Q: The target is the small ribosomal subunit protein bS6 from the Patescibacteria group: MRKYRLILVLKSDIKKEEKQKLLDDVKKWAGKISEEKVEEIGEKKFAYTIKHEKKGDYVMIRFSSERVEGDLEKRILMQNSVLRHLLIRD

The starting nanobody, numbered sequentially along its chain, is: QVQLVESGGGLVQAGGSLRLSCAVSGRTFSRVHVGWFRQAPGKEREFVAGIKSGGGSTYVADSAKGRFTISRDNAKNSVYLQMDSLKPEDTALYYCAAVQTDTDIDEELWQFANYWGQGTQVTVSS

Computed backbone of the complex, before any changes:
Amino acid sequence: MRKYRLILVLKSDIKKEEKQKLLDDVKKWAGKISEEKVEEIGEKKFAYTIKHEKKGDYVMIRFSSERVEGDLEKRILMQNSVLRHLLIRD
Amino acid sequence: QVQLVESGGGLVQAGGSLRLSCAVSGRTFSRVHVGWFRQAPGKEREFVAGIKSGGGSTYVADSAKGRFTISRDNAKNSVYLQMDSLKPEDTALYYCAAVQTDTDIDEELWQFANYWGQGTQVTVSS
């Protein structure tokens, strides 16, 4: 069992329903996970522009997994609402 | 787990140079990206420079560009911050930090590092 943190930087204008669906999808794409916890970090301005955005909504998902699905990050990269992500193994 | 130990701080005159070292614990060195942060009294901690694992890309904050160089020595499991042309405003406690990730990382994301050293003091006198 390994602990992970997944940071998502979302478009700040994402609608609440779209955000919830994205978070649910990301948890499913990660595969068999446990002890998941979503932490809302909040809106932050960037030092520079990312995909024509000057700010983003930061969310962190903590979870445990024996093996994260190999295509998780690829699926995240395909989401237009995600400006950046970072998957950290603790 | 990753452990980080900084060294090389000290007192130096403006215009001088120092080399900071960050020793990273054992077998995990090749898998971590390492960054340097600094914090002056009464100020927020700020990113200074970072180097990706595997001898990868380096990043240097605008305030340090042209003056600071980050490098890594895989044989010694160490990361170095070479600081040249030092100014009094460079006075701060310097921390190294590490993050283990396969994700591409940049200046905005180094702050989420989960391993931090205790810091080494750099004081630049005028």

A: All the structures and outcomes here are computed predictions, not laboratory measurements.

Q: What does N114D do in the binder's CDR3?

A: The modelled interface deteriorates. Asn114 hydrogen-bonds to the target's Asp90, whereas the mutant cannot be placed on the target with confidence. Aspartate has nearly the same shape, but it probably suffers from losing the amide donor and bringing a negative charge up to another.

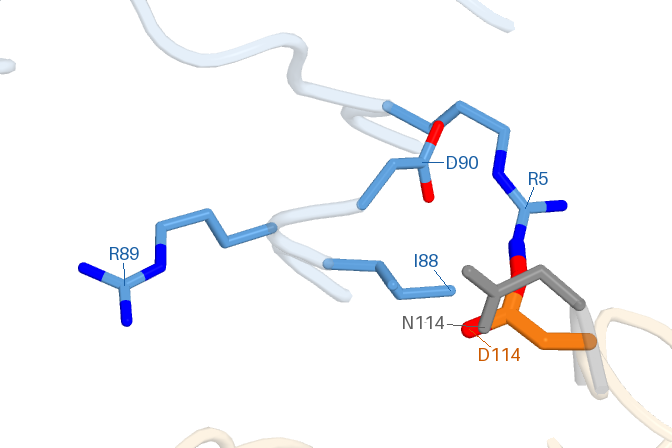
N114D near the target's Arg5, Arg89 and Asp90, with the old side chain gray, the new one orange and target residues blue. These views use one predicted model apiece and draw its polar contacts as dashes; the text follows the consensus of the predictions, so the two can differ.

Q: What about V99I/E108D, both in CDR3?

A: The modelled interface improves, and this mutant becomes the best design so far. Val99 rests against the target's Ile88, and the larger isoleucine reaches Leu86 as well. Glu108 lies against the target's Phe46 and hydrogen-bonds to the Ala47 backbone, while the shorter aspartate only grazes that loop. Fuller coverage of the hydrophobic strand may explain the gain, though neither mutation is tested alone.

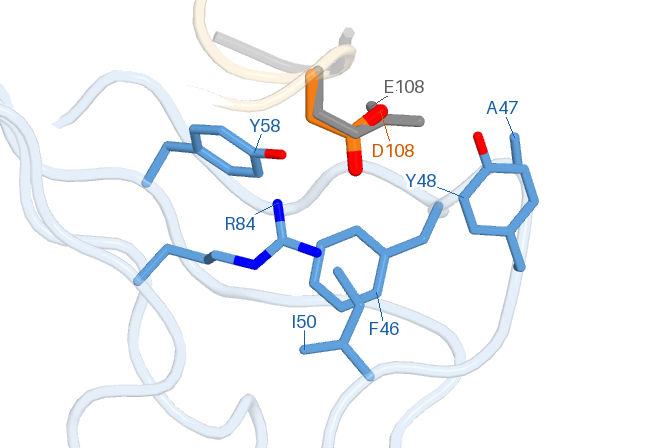
E108D beside the target's Phe46, Ala47, Ile50 and Tyr58.

Q: How does F112P fare, also in CDR3?

A: It makes the modelled interface deteriorate sharply. The Phe112 ring sits against the target's Ile7, Ile41, Tyr58 and Met60, and its backbone hydrogen-bonds to Arg5. With proline, no reliable binding arrangement emerges. Its small ring presumably cannot cover that broad hydrophobic patch.

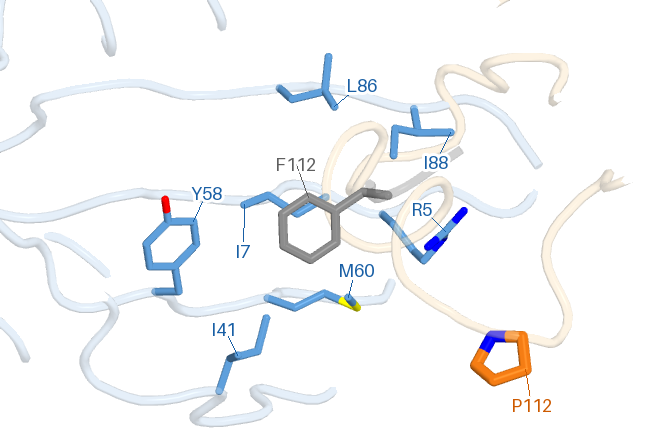
F112P, laid onto the earlier design's pose, with the target's Arg5, Ile7, Ile41, Tyr58 and Met60.

Q: Back at position 114, what happens with N114F?

A: The modelled interface deteriorates. Phenylalanine leans on the target's Arg5 and Asp90 but cannot keep asparagine's hydrogen bond. Elsewhere, the binder's Ile105 and Asp106 lose their packing against the target's Leu86 and Arg84. The binder's Arg27 gains a hydrogen bond to the Asp90 backbone but comes near the like-charged Arg89. Together with N114D, this suggests that a neutral polar side chain suits position 114.

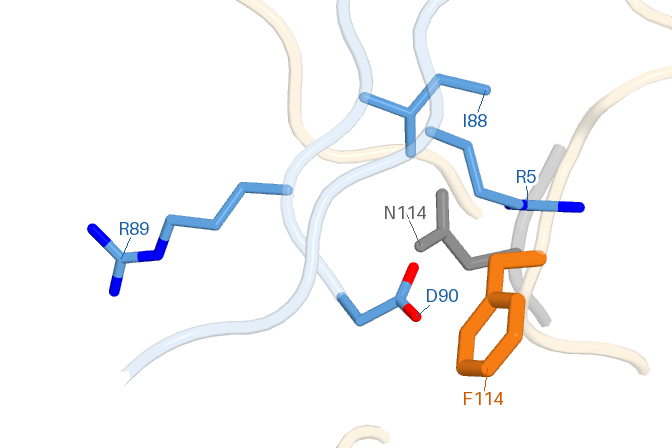
N114F with the target's Arg5, Ile88, Arg89 and Asp90.

Q: And T101I, in CDR3?

A: There is a large deterioration in the modelled interface. Thr101 touches the target's Leu86 and hydrogen-bonds to the Leu87 backbone, while the mutant's placement is uncertain. Isoleucine is branched like threonine but is larger and has no hydroxyl, so it probably cannot satisfy the polar backbone of that strand.

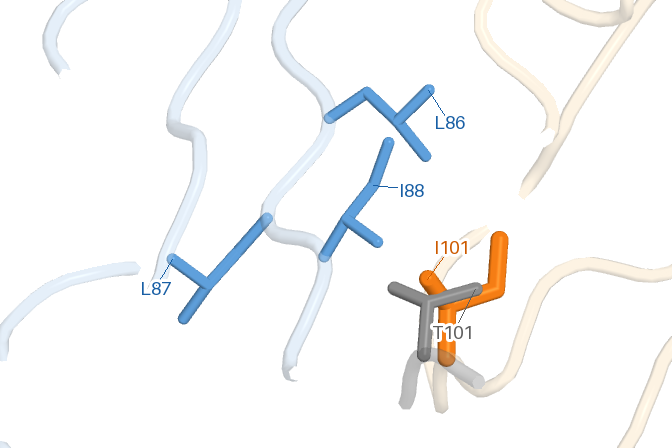
T101I alongside the target's Leu86, Leu87 and Ile88.

Q: What comes of pairing CDR2 and CDR3 mutations in Y59F/F112N?

A: The modelled interface deteriorates severely. The binder's residue 59 has no consistent contact here as either tyrosine or phenylalanine. Asn112 touches the target's Ile7 and Leu86 but loses Ile41, Tyr58, Met60 and the backbone hydrogen bond to Arg5. A small polar group on a hydrophobic patch is the likelier cause, although Y59F may contribute.

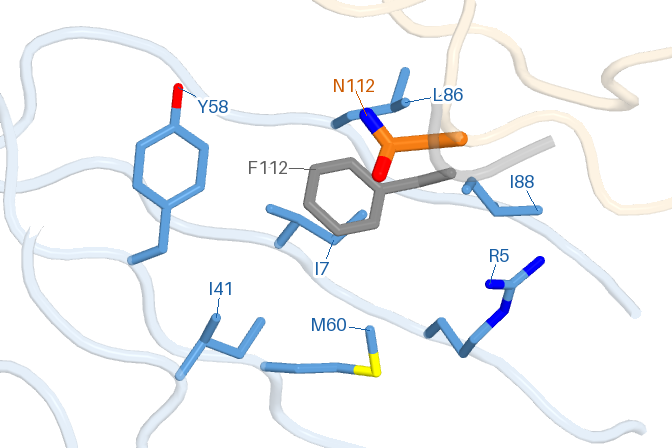
F112N among the target's Arg5, Ile7, Ile41, Tyr58, Met60 and Leu86.

Q: What is the effect of D102K/T103W in CDR3?

A: Here the modelled interface deteriorates greatly. Asp102 only brushes the target's Leu87, but Thr103 hydrogen-bonds to Glu73 and the Leu87 backbone while nestling against His85 and Leu86. The mutant has no dependable docked position. Tryptophan removes the hydroxyl and may be too bulky, but its effect cannot be separated from the charge reversal next door.

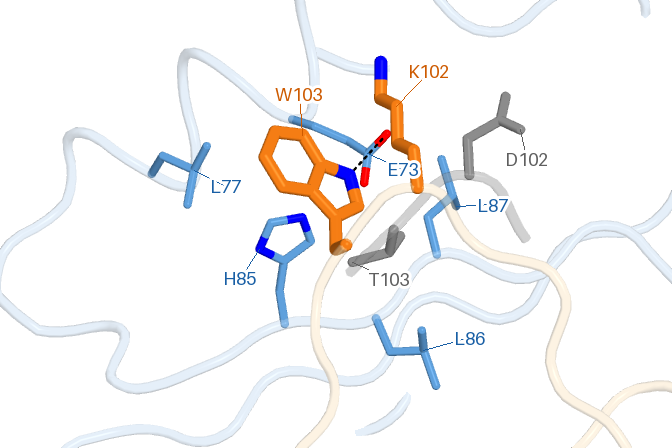
D102K/T103W near the target's Glu73, His85, Leu86 and Leu87.

Q: How does F112L compare with the best design so far?

A: The modelled interface deteriorates steeply. Phenylalanine's contacts around the target's Ile7, Ile41, Tyr58 and Met60 give way to an uncertain placement. Leucine is hydrophobic too, so that property alone seems insufficient. Along with the proline and asparagine mutants, this points to a need for a large, flat ring.

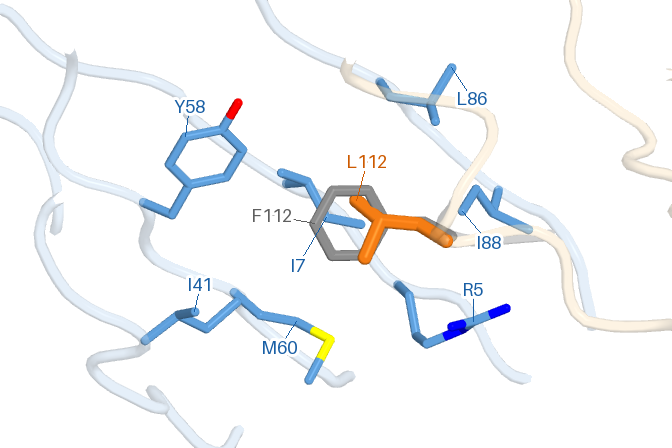
F112L with the target's Ile7, Ile41, Tyr58 and Met60.

Q: Moving to CDR1, what does T28P/R31I give?

A: An improvement in the modelled interface, so both mutations are carried forward. The binder's Arg31 sits close to the target's Arg89, and isoleucine removes that pairing of positive charges without making a lasting contact itself. Residue 28 has no regular contact before or after. The binder's Arg27 gains a hydrogen bond to the target's Asp90 backbone, while Phe112 loses touch with the target's Met60. Less repulsion is a plausible reason, though proline may also stiffen the loop.

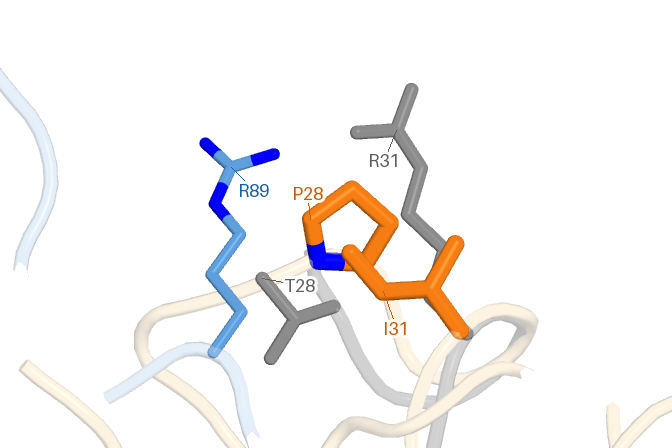
T28P/R31I shown with the target's Arg89.

Q: And H33S, in the same loop?

A: The modelled interface improves, making this the best design so far. Neither histidine nor serine holds a contact with the target. The binder's Phe112 regains the target's Met60, and the binder's Leu109 moves off the target's Arg84. Any benefit is probably indirect, and these contacts do not clearly explain it.

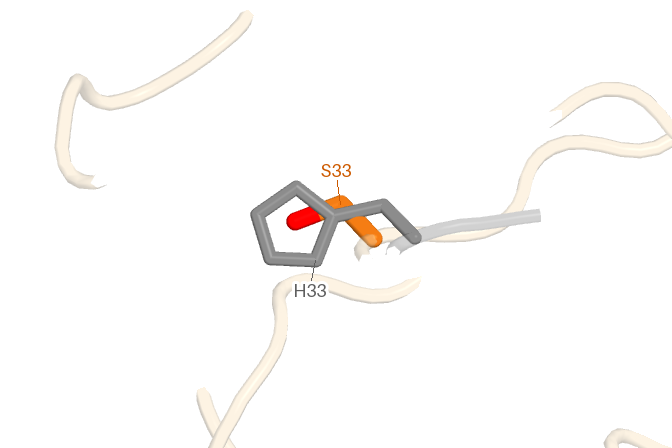
H33S, with no target residue close enough to be drawn.

Q: What happens with Y115N at the end of CDR3?

A: With asparagine, the modelled interface deteriorates. Tyr115 just skims the target's Asp90, and its replacement has no persistent contact. A hydrogen bond that the binder's Asp108 makes to the target's Ala47 backbone in the best design so far is also lost. The tyrosine may help hold the loop in shape.

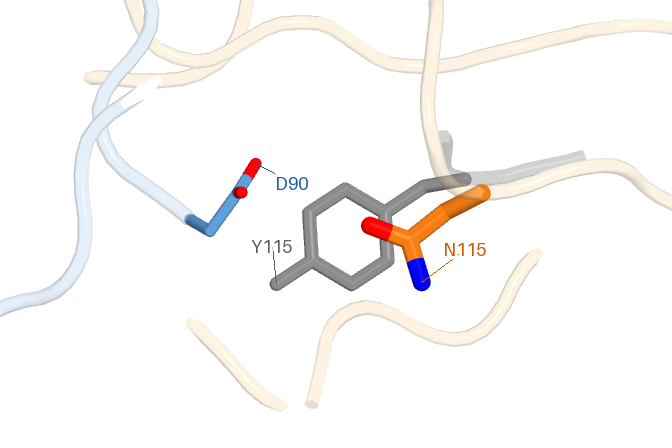
Y115N shown with the target's Asp90.

Q: What about Y115H?

A: The modelled interface deteriorates again. Histidine also gives up the light contact with the target's Asp90, and the binder's Arg27 loses its hydrogen bond to that residue's backbone. Both replacements are smaller than tyrosine and both disturb a contact elsewhere, which fits a supporting role for its larger ring.

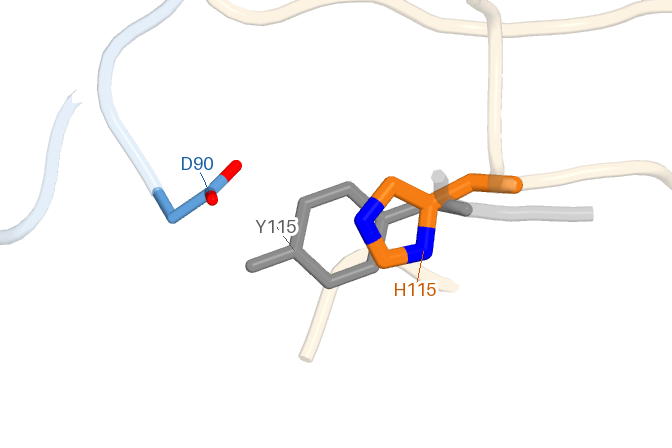
Y115H shown with the target's Asp90.

Q: What does T103S do in CDR3?

A: It improves the modelled interface and is kept. Serine retains threonine's hydrogen bonds to the target's Glu73 and Leu87 backbone, along with the Leu86 contact. Packing against His85 disappears, as does the bond from the binder's Asp108 to the target's Ala47. The hydroxyl appears to matter more than the methyl group, though the contacts do not show why serine does better.

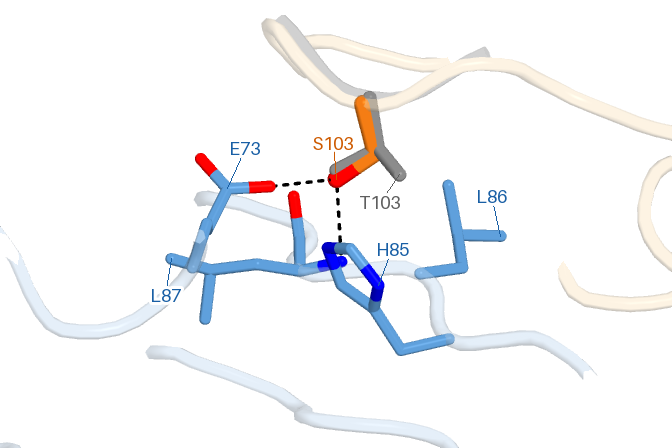
T103S with the target's Glu73, His85, Leu86 and Leu87.

Q: Nearby, how does T101E turn out?

A: The modelled interface deteriorates heavily. Glutamate still touches the target's Leu86 but loses threonine's hydrogen bond to the Leu87 backbone, and the binder's Ser103 picks up contact with the target's His85. Neither isoleucine nor glutamate offers a short hydroxyl side chain, which is probably what this position needs.

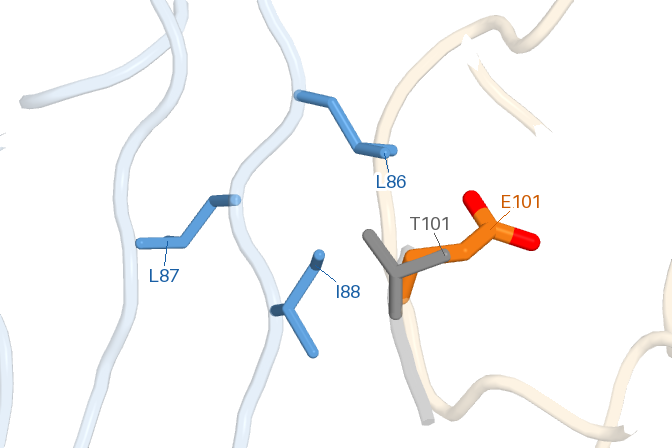
T101E alongside the target's Leu86, Leu87 and Ile88.

Q: And Q100T/S103A, both in CDR3?

A: A major deterioration of the modelled interface follows. Gln100 lies against the target's Arg89, and their backbones are hydrogen-bonded. Threonine bonds to the Arg89 backbone but loses that backbone pairing and the packing. Ala103 cannot make serine's bonds to the target's Glu73 and Leu87, and hardly reaches Leu86. The binder's Phe112 also loses its backbone bond to the target's Arg5. Either mutation could be loosening the loop's hold.

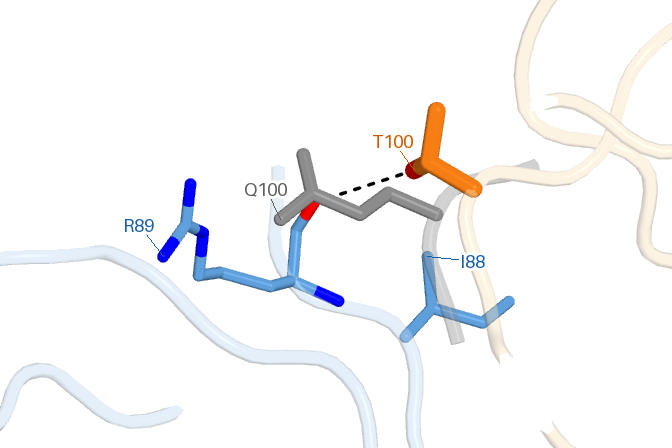
Q100T beside the target's Ile88 and Arg89.

Q: What does L109H do in that loop?

A: The modelled interface deteriorates dramatically. Leu109 rests on the target's Leu86, and histidine keeps that contact while adding Arg84. Touching more of the target is therefore no guarantee of a gain. A polar ring may suit this largely hydrophobic spot less well than leucine.

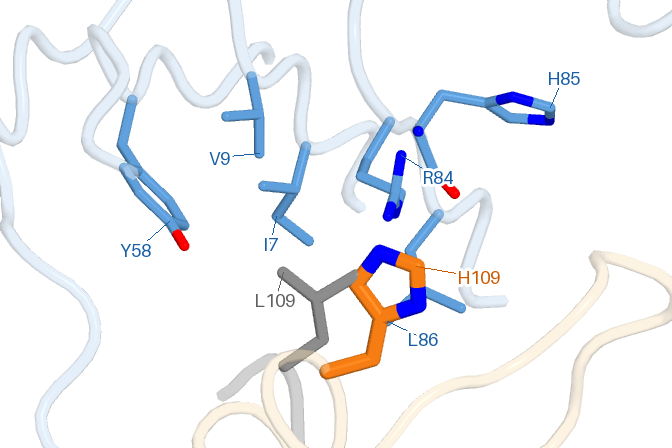
L109H among the target's Ile7, Val9, Arg84 and Leu86.

Q: What about G55D/D104E, in CDR2 and CDR3?

A: The modelled interface is essentially unchanged, and the mutations are not carried forward. The binder's residue 55 has no stable contact in either form. Residue 104 keeps its charge and only glances off the target's His85 and Leu86, as before.

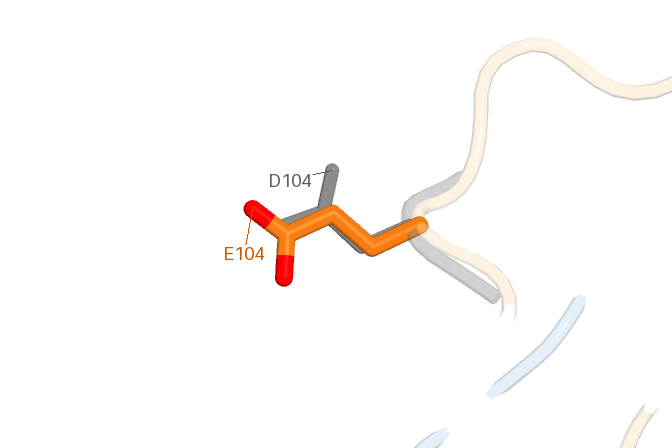
D104E, with no target residue close enough to be drawn.

Q: Which design is best overall?

A: The one carrying T28P/R31I/H33S/V99I/T103S/E108D. Its modelled interface is greatly improved over the start and is predicted with confidence.

Its sequence is: QVQLVESGGGLVQAGGSLRLSCAVSGRPFSIVSVGWFRQAPGKEREFVAGIKSGGGSTYVADSAKGRFTISRDNAKNSVYLQMDSLKPEDTALYYCAAIQTDSDIDEDLWQFANYWGQGTQVTVSS

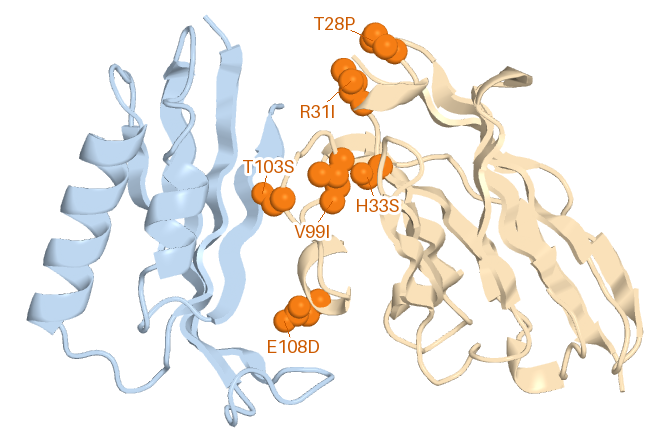
The final complex, with the target pale blue, the binder pale orange and side chains that differ from the start as orange spheres.

Q: What does this target want from a binder?

A: The predictions favor a CDR3 that lies along the target's strand from Arg84 to Arg89. The binder's Gln100 pairs with the Arg89 backbone, while small hydroxyl side chains, Thr101 and Ser103, bond to the Leu87 backbone, with Ser103 also reaching the target's Glu73. The binder's aliphatic Ile99, Ile105 and Leu109 cover the target's Ile88 and Leu86, and its aromatic Phe112 spans the target's Ile7, Ile41 and Tyr58.

Around that core, they favor the binder's neutral Asn114 bonding to the target's Arg5 and Asp90, with Tyr115 kept beside it. In the final model, the binder's Asp106 also forms a salt bridge with the target's Arg84, its Tyr59 bonds to the target's Tyr48, and its Arg27 bonds to the backbone of the target's Arg89 and Asp90.

On the binder, the predictions argue against losing the hydroxyl at 101 or the ring at 112, a polar ring at 109, an acidic or bulky residue at 114, and a smaller one at 115. Less certainly, since these come from paired mutations, they disfavor losing the hydroxyl at 103 and keeping a positive charge at 31, near the target's Arg89.